The target is a WXG100 family type VII secretion target from Actinomycetes: MNATQGMNVEEVRRMANQLRDAAEEITRIEQELTSGLEEVDWTGPDADRFRGEWSGEMVPALQQVRKAVEELGQTADSNAAEQEATSS

The starting antibody Fv, numbered sequentially along its heavy (H:) and light (L:) chains, is: VH: QVQLVESGGGLVKPGGSLRLSCAASGFIRSLPYLNWVRQAPGKGLEWVGRILSKTNGYTTDHAAPVKGRFAISRDDSENTLYLQMNSLKTEDTAVYYCTTILRVYDDNNERQYVVWGQGTMVTVSS VL: DIQMTQSPSSLSASVGDRVTITCRAGQSVRNLFNWYQQKPGKAPKLLIYAADKLQSGVPSRFSGSGSGTDFTLTISSLQREDFATYYCQQRRKGLSFGGGTKVEIK

Folding the sequences together gives this model.
Amino acid sequence: MNATQGMNVEEVRRMANQLRDAAEEITRIEQELTSGLEEVDWTGPDADRFRGEWSGEMVPALQQVRKAVEELGQTADSNAAEQEATSS
Amino acid sequence: QVQLVESGGGLVKPGGSLRLSCAASGFIRSLPYLNWVRQAPGKGLEWVGRILSKTNGYTTDHAAPVKGRFAISRDDSENTLYLQMNSLKTEDTAVYYCTTILRVYDDNNERQYVVWGQGTMVTVSS
Amino acid sequence: DIQMTQSPSSLSASVGDRVTITCRAGQSVRNLFNWYQQKPGKAPKLLIYAADKLQSGVPSRFSGSGSGTDFTLTISSLQREDFATYYCQQRRKGLSFGGGTKVEIK
């Protein structure tokens, strides 16, 4: 297929950068909330349950989204690089 | 694999000032706090202070011996942590480290890594 | 600031010995507690995090136990490369370090 018909390489590269930035932002949010939960002076059964739900359920979900976003960024970069090589 | 590198150490007279830098090879704005730790020759590890993220207003905390004399700042766009040291005393002579904690997740298992720089020597002497 | 009382300050031991180092926090730090090994001229190396979790690449002869205020580092069979200074650290409120335990060859 012709590169000019299937892809704007510069727009795809810009999207790949945005996906990497989004993955980094997910990391930042997760680590800030995890650290805030560690530092807060909150004890008892409700605090224990919340910490367990955060670490056992919410963090894994955030990490799955982060991984998917990173993989999309890598795929976009690879496709743009392949298209650029075949266009020249 | 974050790496931290301290710089700016040297010889300074009592009463003088010095600014240390800690350059990171990775993105530091995802790090909720960054620390300075020092170790005087032949002595144990001593916490100097920390700075929180932008979301937490870059709030700083300092150990009592340095409060009012040292200031911590971070430039997230340059991935750099700073320690401004003023009114230096001979008891501030030490190797200064920057350090942070990284959390890594592998199949729902959290692993923690503590990253330390190599340190930079500050000598305060007449 | 949370005081960390580490003992002993030094000990002498032979290869093969079981070594135990203790640390007491002035208030509960839950499991926000680490053990480090430091050799002369080097930055500290993390051994144990979250009180009892072995860091990747650290030999299984090292173990940690405890929670709250009382913590223990154990080396089940001391090796030549284990002669170093060990530090406990809390990270619940700021960072505080124990005074260190120097483990020397007998």

All structures and binding changes described here are computed predictions, not measurements.

The first step combines H:Arg103 to Gln in CDR-H3 with L:Arg30 to Tyr in CDR-L1, and the variant shows poorer predicted binding than the starting design. Neither design can be placed reliably on the target, so no contacts explain the result. Giving up positive charge may be costly against this acidic protein. The starting design remains the parent, the design on which the next edits are made.

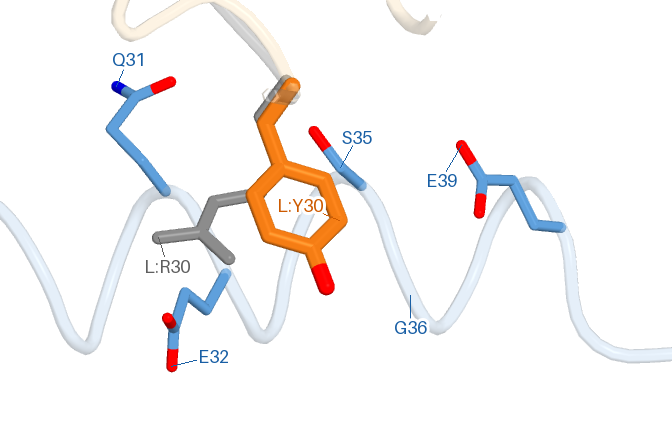
L:Arg30 to Tyr near target Gln31, Glu32, Ser35 and Glu39, with the old binder laid onto the new pose, the old side chain gray, the new one orange and target residues blue. In every panel, a dashed line is a polar contact in that particular model; the text goes by what most predictions agree on, which may be fewer bonds.

H:Arg103 to Leu, made alone, has an unfavorable effect on predicted binding. The binding geometry is again uncertain before and after the edit. Leucine has neither a charge nor a side-chain hydrogen-bonding group, which suggests that hydrophobic bulk alone does not serve this position. The parent is kept.

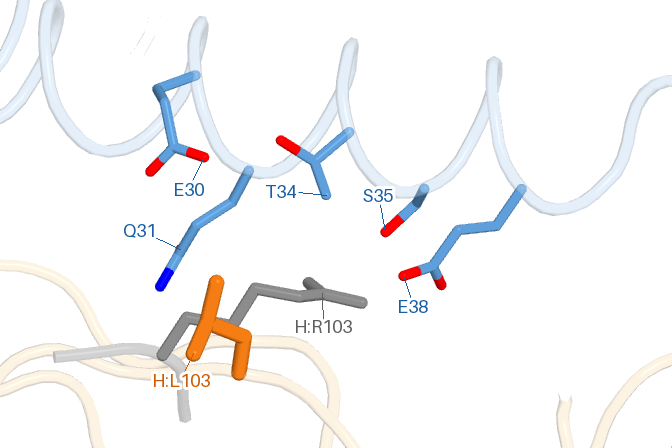
H:Arg103 to Leu, with target Gln31, Thr34, Ser35 and Glu38.

The binder is next altered by H:Asn56 to Arg in CDR-H2, and its modelled grip on the target tightens. A defined binding geometry emerges, in which H:Arg56 forms a salt bridge with target Glu39 and a hydrogen bond with target Ser35. These residues lie about one helical turn apart, and the long, positively charged side chain appears well suited to engaging both. The edit is carried forward.

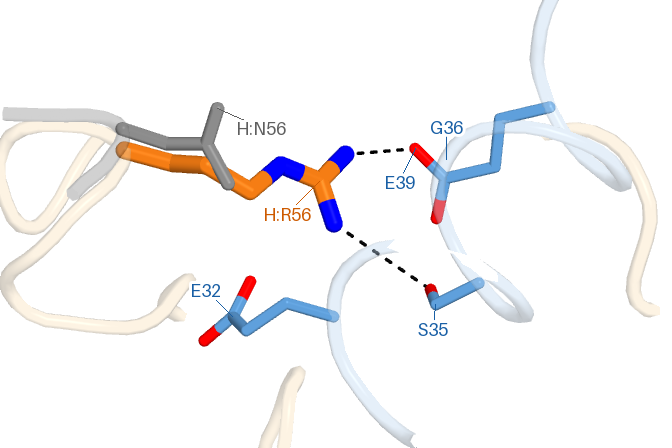
H:Asn56 to Arg, with target Glu32, Ser35 and Glu39.

What H:Ser30 to Thr, H:Arg103 to Tyr and H:Glu110 to Ile together do to predicted binding is improve it. In CDR-H1, H:Thr30 keeps the serine's contact with target Arg28 and extends it to Thr27. In CDR-H3, H:Arg103 lies against target Gln31 and Thr34, hydrogen-bonds to Gln31 and pairs with Glu38. Tyrosine keeps that packing and the backbone hydrogen bond to Gln31, loses the side-chain one, spreads onto Ser35 and Glu38, and replaces the salt bridge with a hydrogen bond. Further along the loop, H:Glu110 has no lasting partner, whereas isoleucine settles against target Thr34, Ser55 and Val59.

The surroundings adjust too. H:Arg29 comes to rest on target Glu24, H:Gln112 hydrogen-bonds to target Glu38, H:Tyr105 leaves target Glu30 for Pro60, and H:Arg50 loses its salt bridge with target Glu39. Broader packing plausibly outweighs the lost ion pairs, although no single edit can take the credit. All three enter the parent.

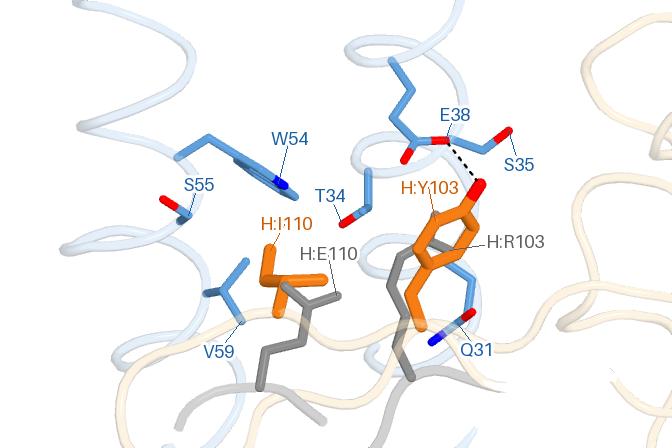
H:Arg103 to Tyr and H:Glu110 to Ile, with target Gln31, Thr34, Ser35, Glu38, Ser55 and Val59.

For H:Tyr103 to Glu with L:Arg91 to Ile in CDR-L3, the computed verdict on binding is strongly unfavorable. In the parent both residues hold target Glu38, the tyrosine by a hydrogen bond and packing, the arginine by a salt bridge. The variant no longer has a dependable placement. A likely reason is that it brings a carboxylate toward Glu38 while removing a neighboring positive charge and the ring that covers the helix. Neither edit is kept.

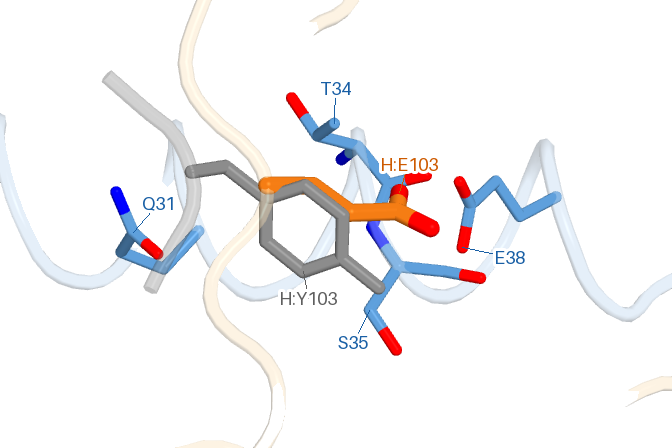
H:Tyr103 to Glu, with the variant laid onto the earlier design's pose beside target Gln31, Thr34, Ser35 and Glu38.

The variant carrying H:Arg29 to Glu and H:Ile110 to Met is predicted to bind less tightly than the parent. H:Arg29, in CDR-H1, forms salt bridges with target Glu24 and Glu25, despite lying near the like-charged target Arg28. Glutamate forfeits these and only grazes Arg28. Methionine retains target Val59 but loses Thr34 and Ser55. Either loss could explain the decline, which occurs even though H:Arg50 regains its salt bridge with target Glu39. The parent stands.

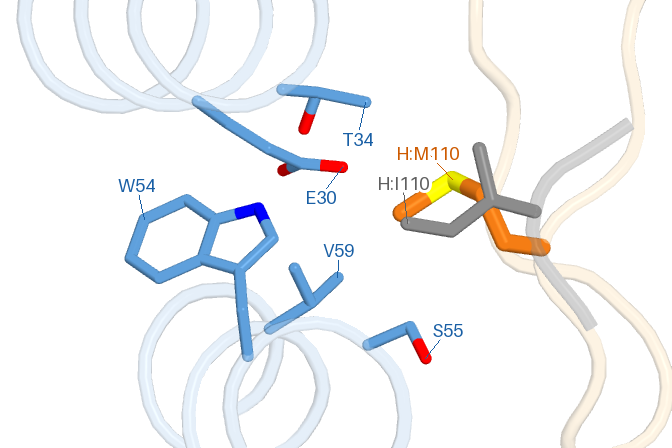
H:Ile110 to Met, with target Thr34, Trp54, Ser55 and Val59.

The H:Thr30 to Gln variant shows essentially unchanged predicted binding. Glutamine preserves the packing against target Thr27 and Arg28 and adds a hydrogen bond to the backbone of target Glu24. Its neighbor H:Arg29, however, loses its packing against Glu24 and its salt bridge with target Glu25. Gain and loss may cancel, and threonine stays.

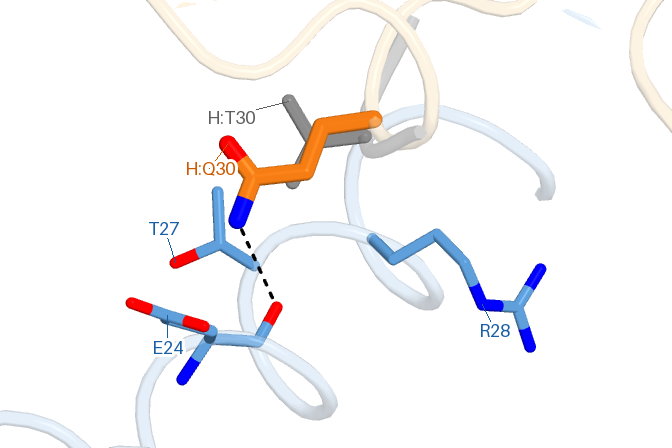
H:Thr30 to Gln, with target Glu24, Thr27 and Arg28.

H:Gln112 to Asn in CDR-H3 has a neutral effect on modelled binding. Glutamine hydrogen-bonds to target Glu38, while asparagine, a methylene shorter, only just reaches it. That bond seems to contribute little, perhaps because H:Tyr103 and L:Arg91 already engage the same residue. The parent retains glutamine.

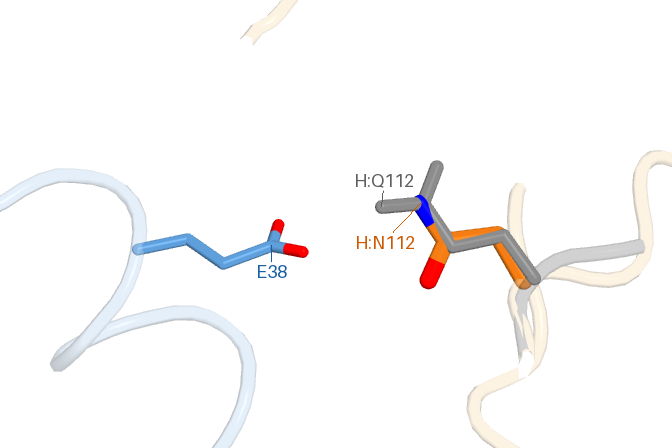
H:Gln112 to Asn, with target Glu38.

The binder is then altered by H:Ser53 to Gly, H:Leu102 to Met and H:Tyr105 to Asn, and its predicted grip stays about as it was. Glycine removes a CDR-H2 hydrogen bond to target Glu32. In CDR-H3, methionine skims target Gln31 just as leucine does, and asparagine keeps the tyrosine's contact with target Val59 but not with Pro60 or Gln63.

Elsewhere, H:Arg50 pairs with target Glu39, and H:Lys54 moves against target Arg28 despite their like charges, while H:Thr30 releases Arg28 and H:Arg29 releases target Glu25. The new contacts may compensate for the lost ones. None of the edits is adopted.

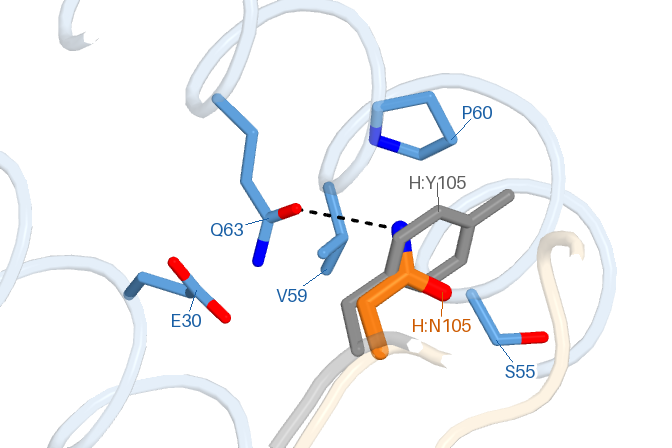
H:Tyr105 to Asn, with target Val59, Pro60 and Gln63.

What H:Tyr33 to Phe in CDR-H1 and H:Leu102 to Ile do to computed binding is strengthen it. Both positions make only marginal contact before and after, the former with target Ser35 and Glu39, the latter with target Gln31. The new packing is between H:Pro32 and target Glu32. Removing a hydroxyl and moving a methyl branch may help the loops seat, but the edited residues' own contacts do not explain the gain. Both edits pass into the parent.

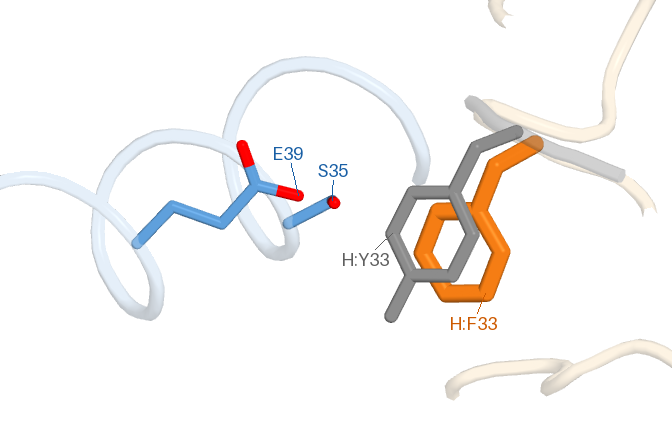
H:Tyr33 to Phe, with target Ser35 and Glu39.

For H:Arg56 to Asn with L:Arg91 to Tyr, the predicted binding verdict is unfavorable. The restored asparagine hydrogen-bonds to target Glu32 in place of the salt bridge to Glu39. The tyrosine lies against target Glu38 and hydrogen-bonds to it, again in place of a salt bridge. Neutral partners seem to serve this acidic patch less well than charged ones, in keeping with the earlier gain from H:Arg56 alone. Both arginines remain.

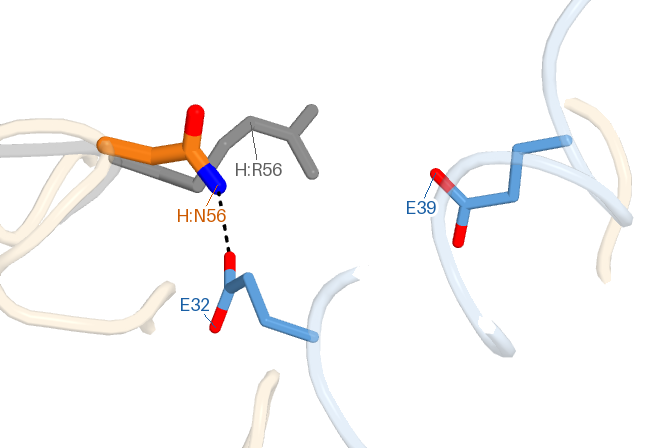
H:Arg56 to Asn, with target Glu32 and Glu39.

The variant with H:Ile28 to Met in CDR-H1 and H:Asn108 to Gly in CDR-H3 is predicted to bind more tightly than the parent. Neither position touches the target persistently in either form. H:Arg29 gains a hydrogen bond to the backbone of target Asp21 and loses its salt bridge with Glu25, while H:Tyr103 loses its packing against target Glu38 but keeps the hydrogen bond. These shifts offer no clear explanation, though glycine might ease a turn in the loop. The pair is carried forward.

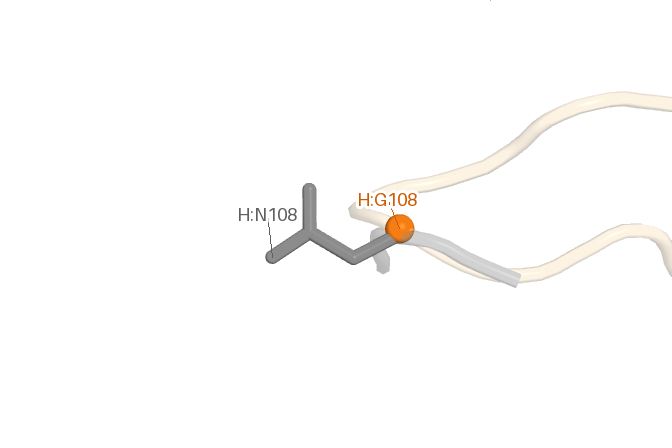
H:Asn108 to Gly, with no target residue near enough to be drawn.

The H:Phe27 to Asn variant shows about the same predicted binding as the parent. Both side chains at this CDR-H1 position rest against target Glu24, and asparagine adds a hydrogen bond to it. H:Arg29 swaps target Asp21 for Glu25 again and nears the like-charged Arg28, H:Tyr103 recovers its packing against target Glu38, and L:Arg30 loses its packing against target Asp41. The position appears to tolerate either a ring or a small amide. Phenylalanine is retained.

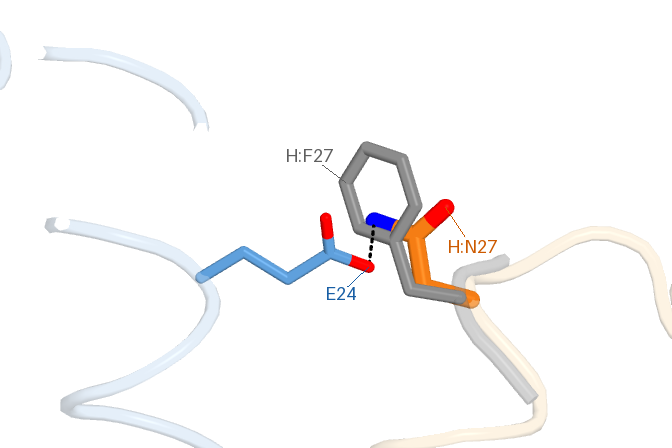
H:Phe27 to Asn, with target Glu24.

Together, H:Thr55 to Ile, L:Arg30 to Leu and L:Arg91 to Lys have an unfavorable effect on computed binding. In CDR-H2, isoleucine sits against target Glu32, which threonine merely brushes, and in CDR-L3 lysine preserves the salt bridge with target Glu38. H:Tyr103 also regains its packing against Glu38. The conspicuous loss is at L:Arg30, which hydrogen-bonds to the backbone of target Glu38, Glu39 and Val40, where the helix ends. Leucine still touches target Asp41 and removes a like charge near target Arg51, but its side chain cannot donate hydrogen bonds. Losing this cap on the helix is the likeliest cause, though the step does not isolate it. The parent is unchanged.

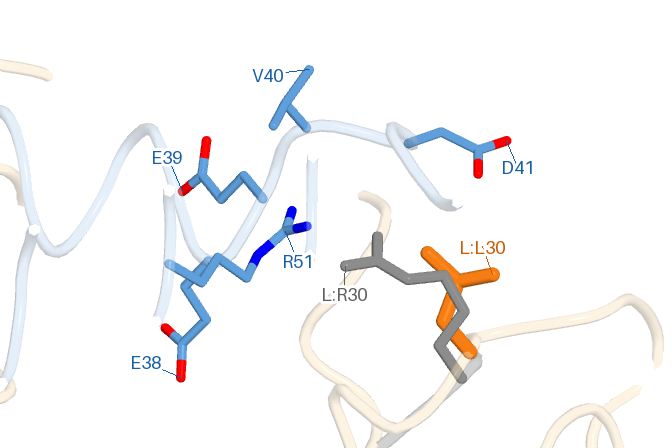
L:Arg30 to Leu, with target Glu38, Glu39, Val40, Asp41 and Arg51.

When the binder is altered by H:Arg29 to Gly and H:Arg56 to Tyr, its predicted grip loosens greatly. In the parent, H:Arg29 holds target Asp21 and Glu24, and H:Arg56 holds target Glu39, several turns along the same helix. The variant cannot be positioned with confidence, which suggests that these widely spaced charges help fix the binder's orientation. Their separate shares are unknown, and both edits are discarded.

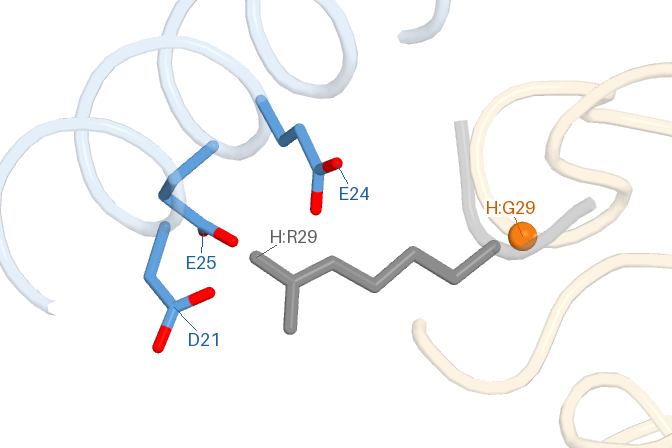
H:Arg29 to Gly, with target Asp21, Glu24 and Glu25.

What H:Asn109 to Tyr and H:Ile110 to Arg do to predicted binding is reduce it. The first of these CDR-H3 positions has no stable target contact with either side chain. At the second, isoleucine's packing against target Thr34 and Ser55 dwindles to a glancing touch. H:Tyr105 loses target Gln63, and L:Arg30 loses target Asp41 and the backbone of Glu39, although H:Tyr103 regains packing against target Glu38. As with methionine earlier, a long, flexible side chain may fit here less well than a compact, branched one. The edits are not kept.

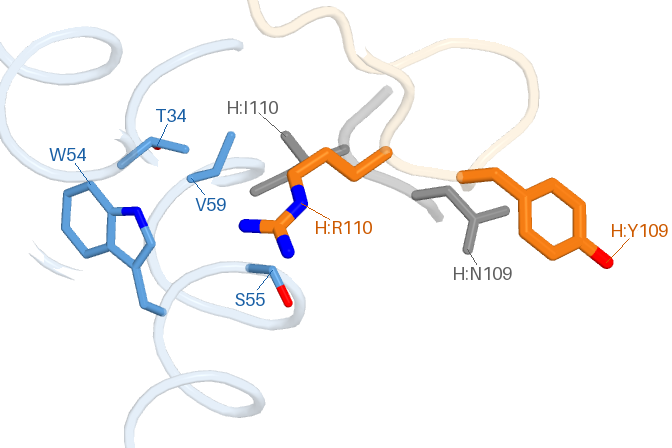
H:Ile110 to Arg and H:Asn109 to Tyr, with target Thr34, Trp54, Ser55 and Val59.

The best design overall carries H:Ile28 to Met, H:Ser30 to Thr, H:Tyr33 to Phe, H:Asn56 to Arg, H:Leu102 to Ile, H:Arg103 to Tyr, H:Asn108 to Gly and H:Glu110 to Ile, with the light chain unaltered. It has a confidently modelled interface and is predicted to bind far better than the starting design.

Its sequence is: VH: QVQLVESGGGLVKPGGSLRLSCAASGFMRTLPFLNWVRQAPGKGLEWVGRILSKTRGYTTDHAAPVKGRFAISRDDSENTLYLQMNSLKTEDTAVYYCTTIIYVYDDGNIRQYVVWGQGTMVTVSS VL: DIQMTQSPSSLSASVGDRVTITCRAGQSVRNLFNWYQQKPGKAPKLLIYAADKLQSGVPSRFSGSGSGTDFTLTISSLQREDFATYYCQQRRKGLSFGGGTKVEIK

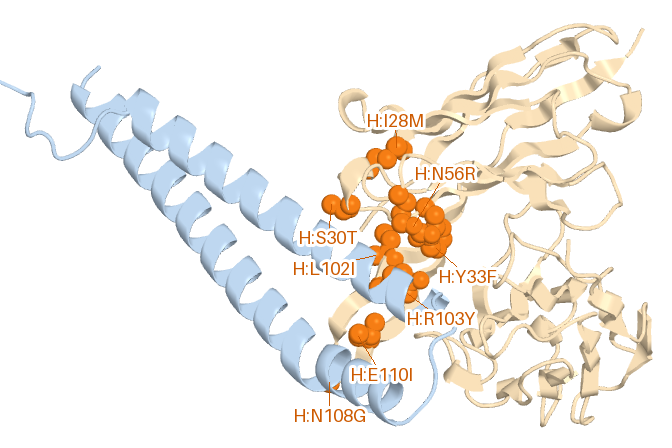
The whole final complex, with the target pale blue, the binder pale orange and the side chains that differ from the start as orange spheres.

Against this target, the predictions favor positive charges spread along the acidic helix and the loop after it. H:Arg56 at target Glu39 has the most direct support, and it is joined by H:Arg29 at target Glu24, L:Arg91 at target Glu38 and the untested L:Arg92 at target Asp41. L:Arg30 supplies hydrogen-bond donors to the backbone at the helix end.

Between these charges the predictions favor close packing, judged mostly from combined edits: an aromatic ring with a hydroxyl at H:Tyr103, covering target Gln31, Thr34 and Ser35 and bonding to Glu38, and a branched hydrophobic side chain at H:Ile110, against target Thr34 and Ser55. The compact H:Thr30 and H:Pro32 extend the contact along the helix. There is room for variation at H:Phe27, H:Thr30 and H:Gln112, and apparently at H:Ser53 and H:Tyr105. The predictions disfavor acidic side chains facing the target's glutamates, neutral replacements for the anchoring arginines, a purely aliphatic substitute for H:Tyr103, and long, flexible side chains in place of H:Ile110.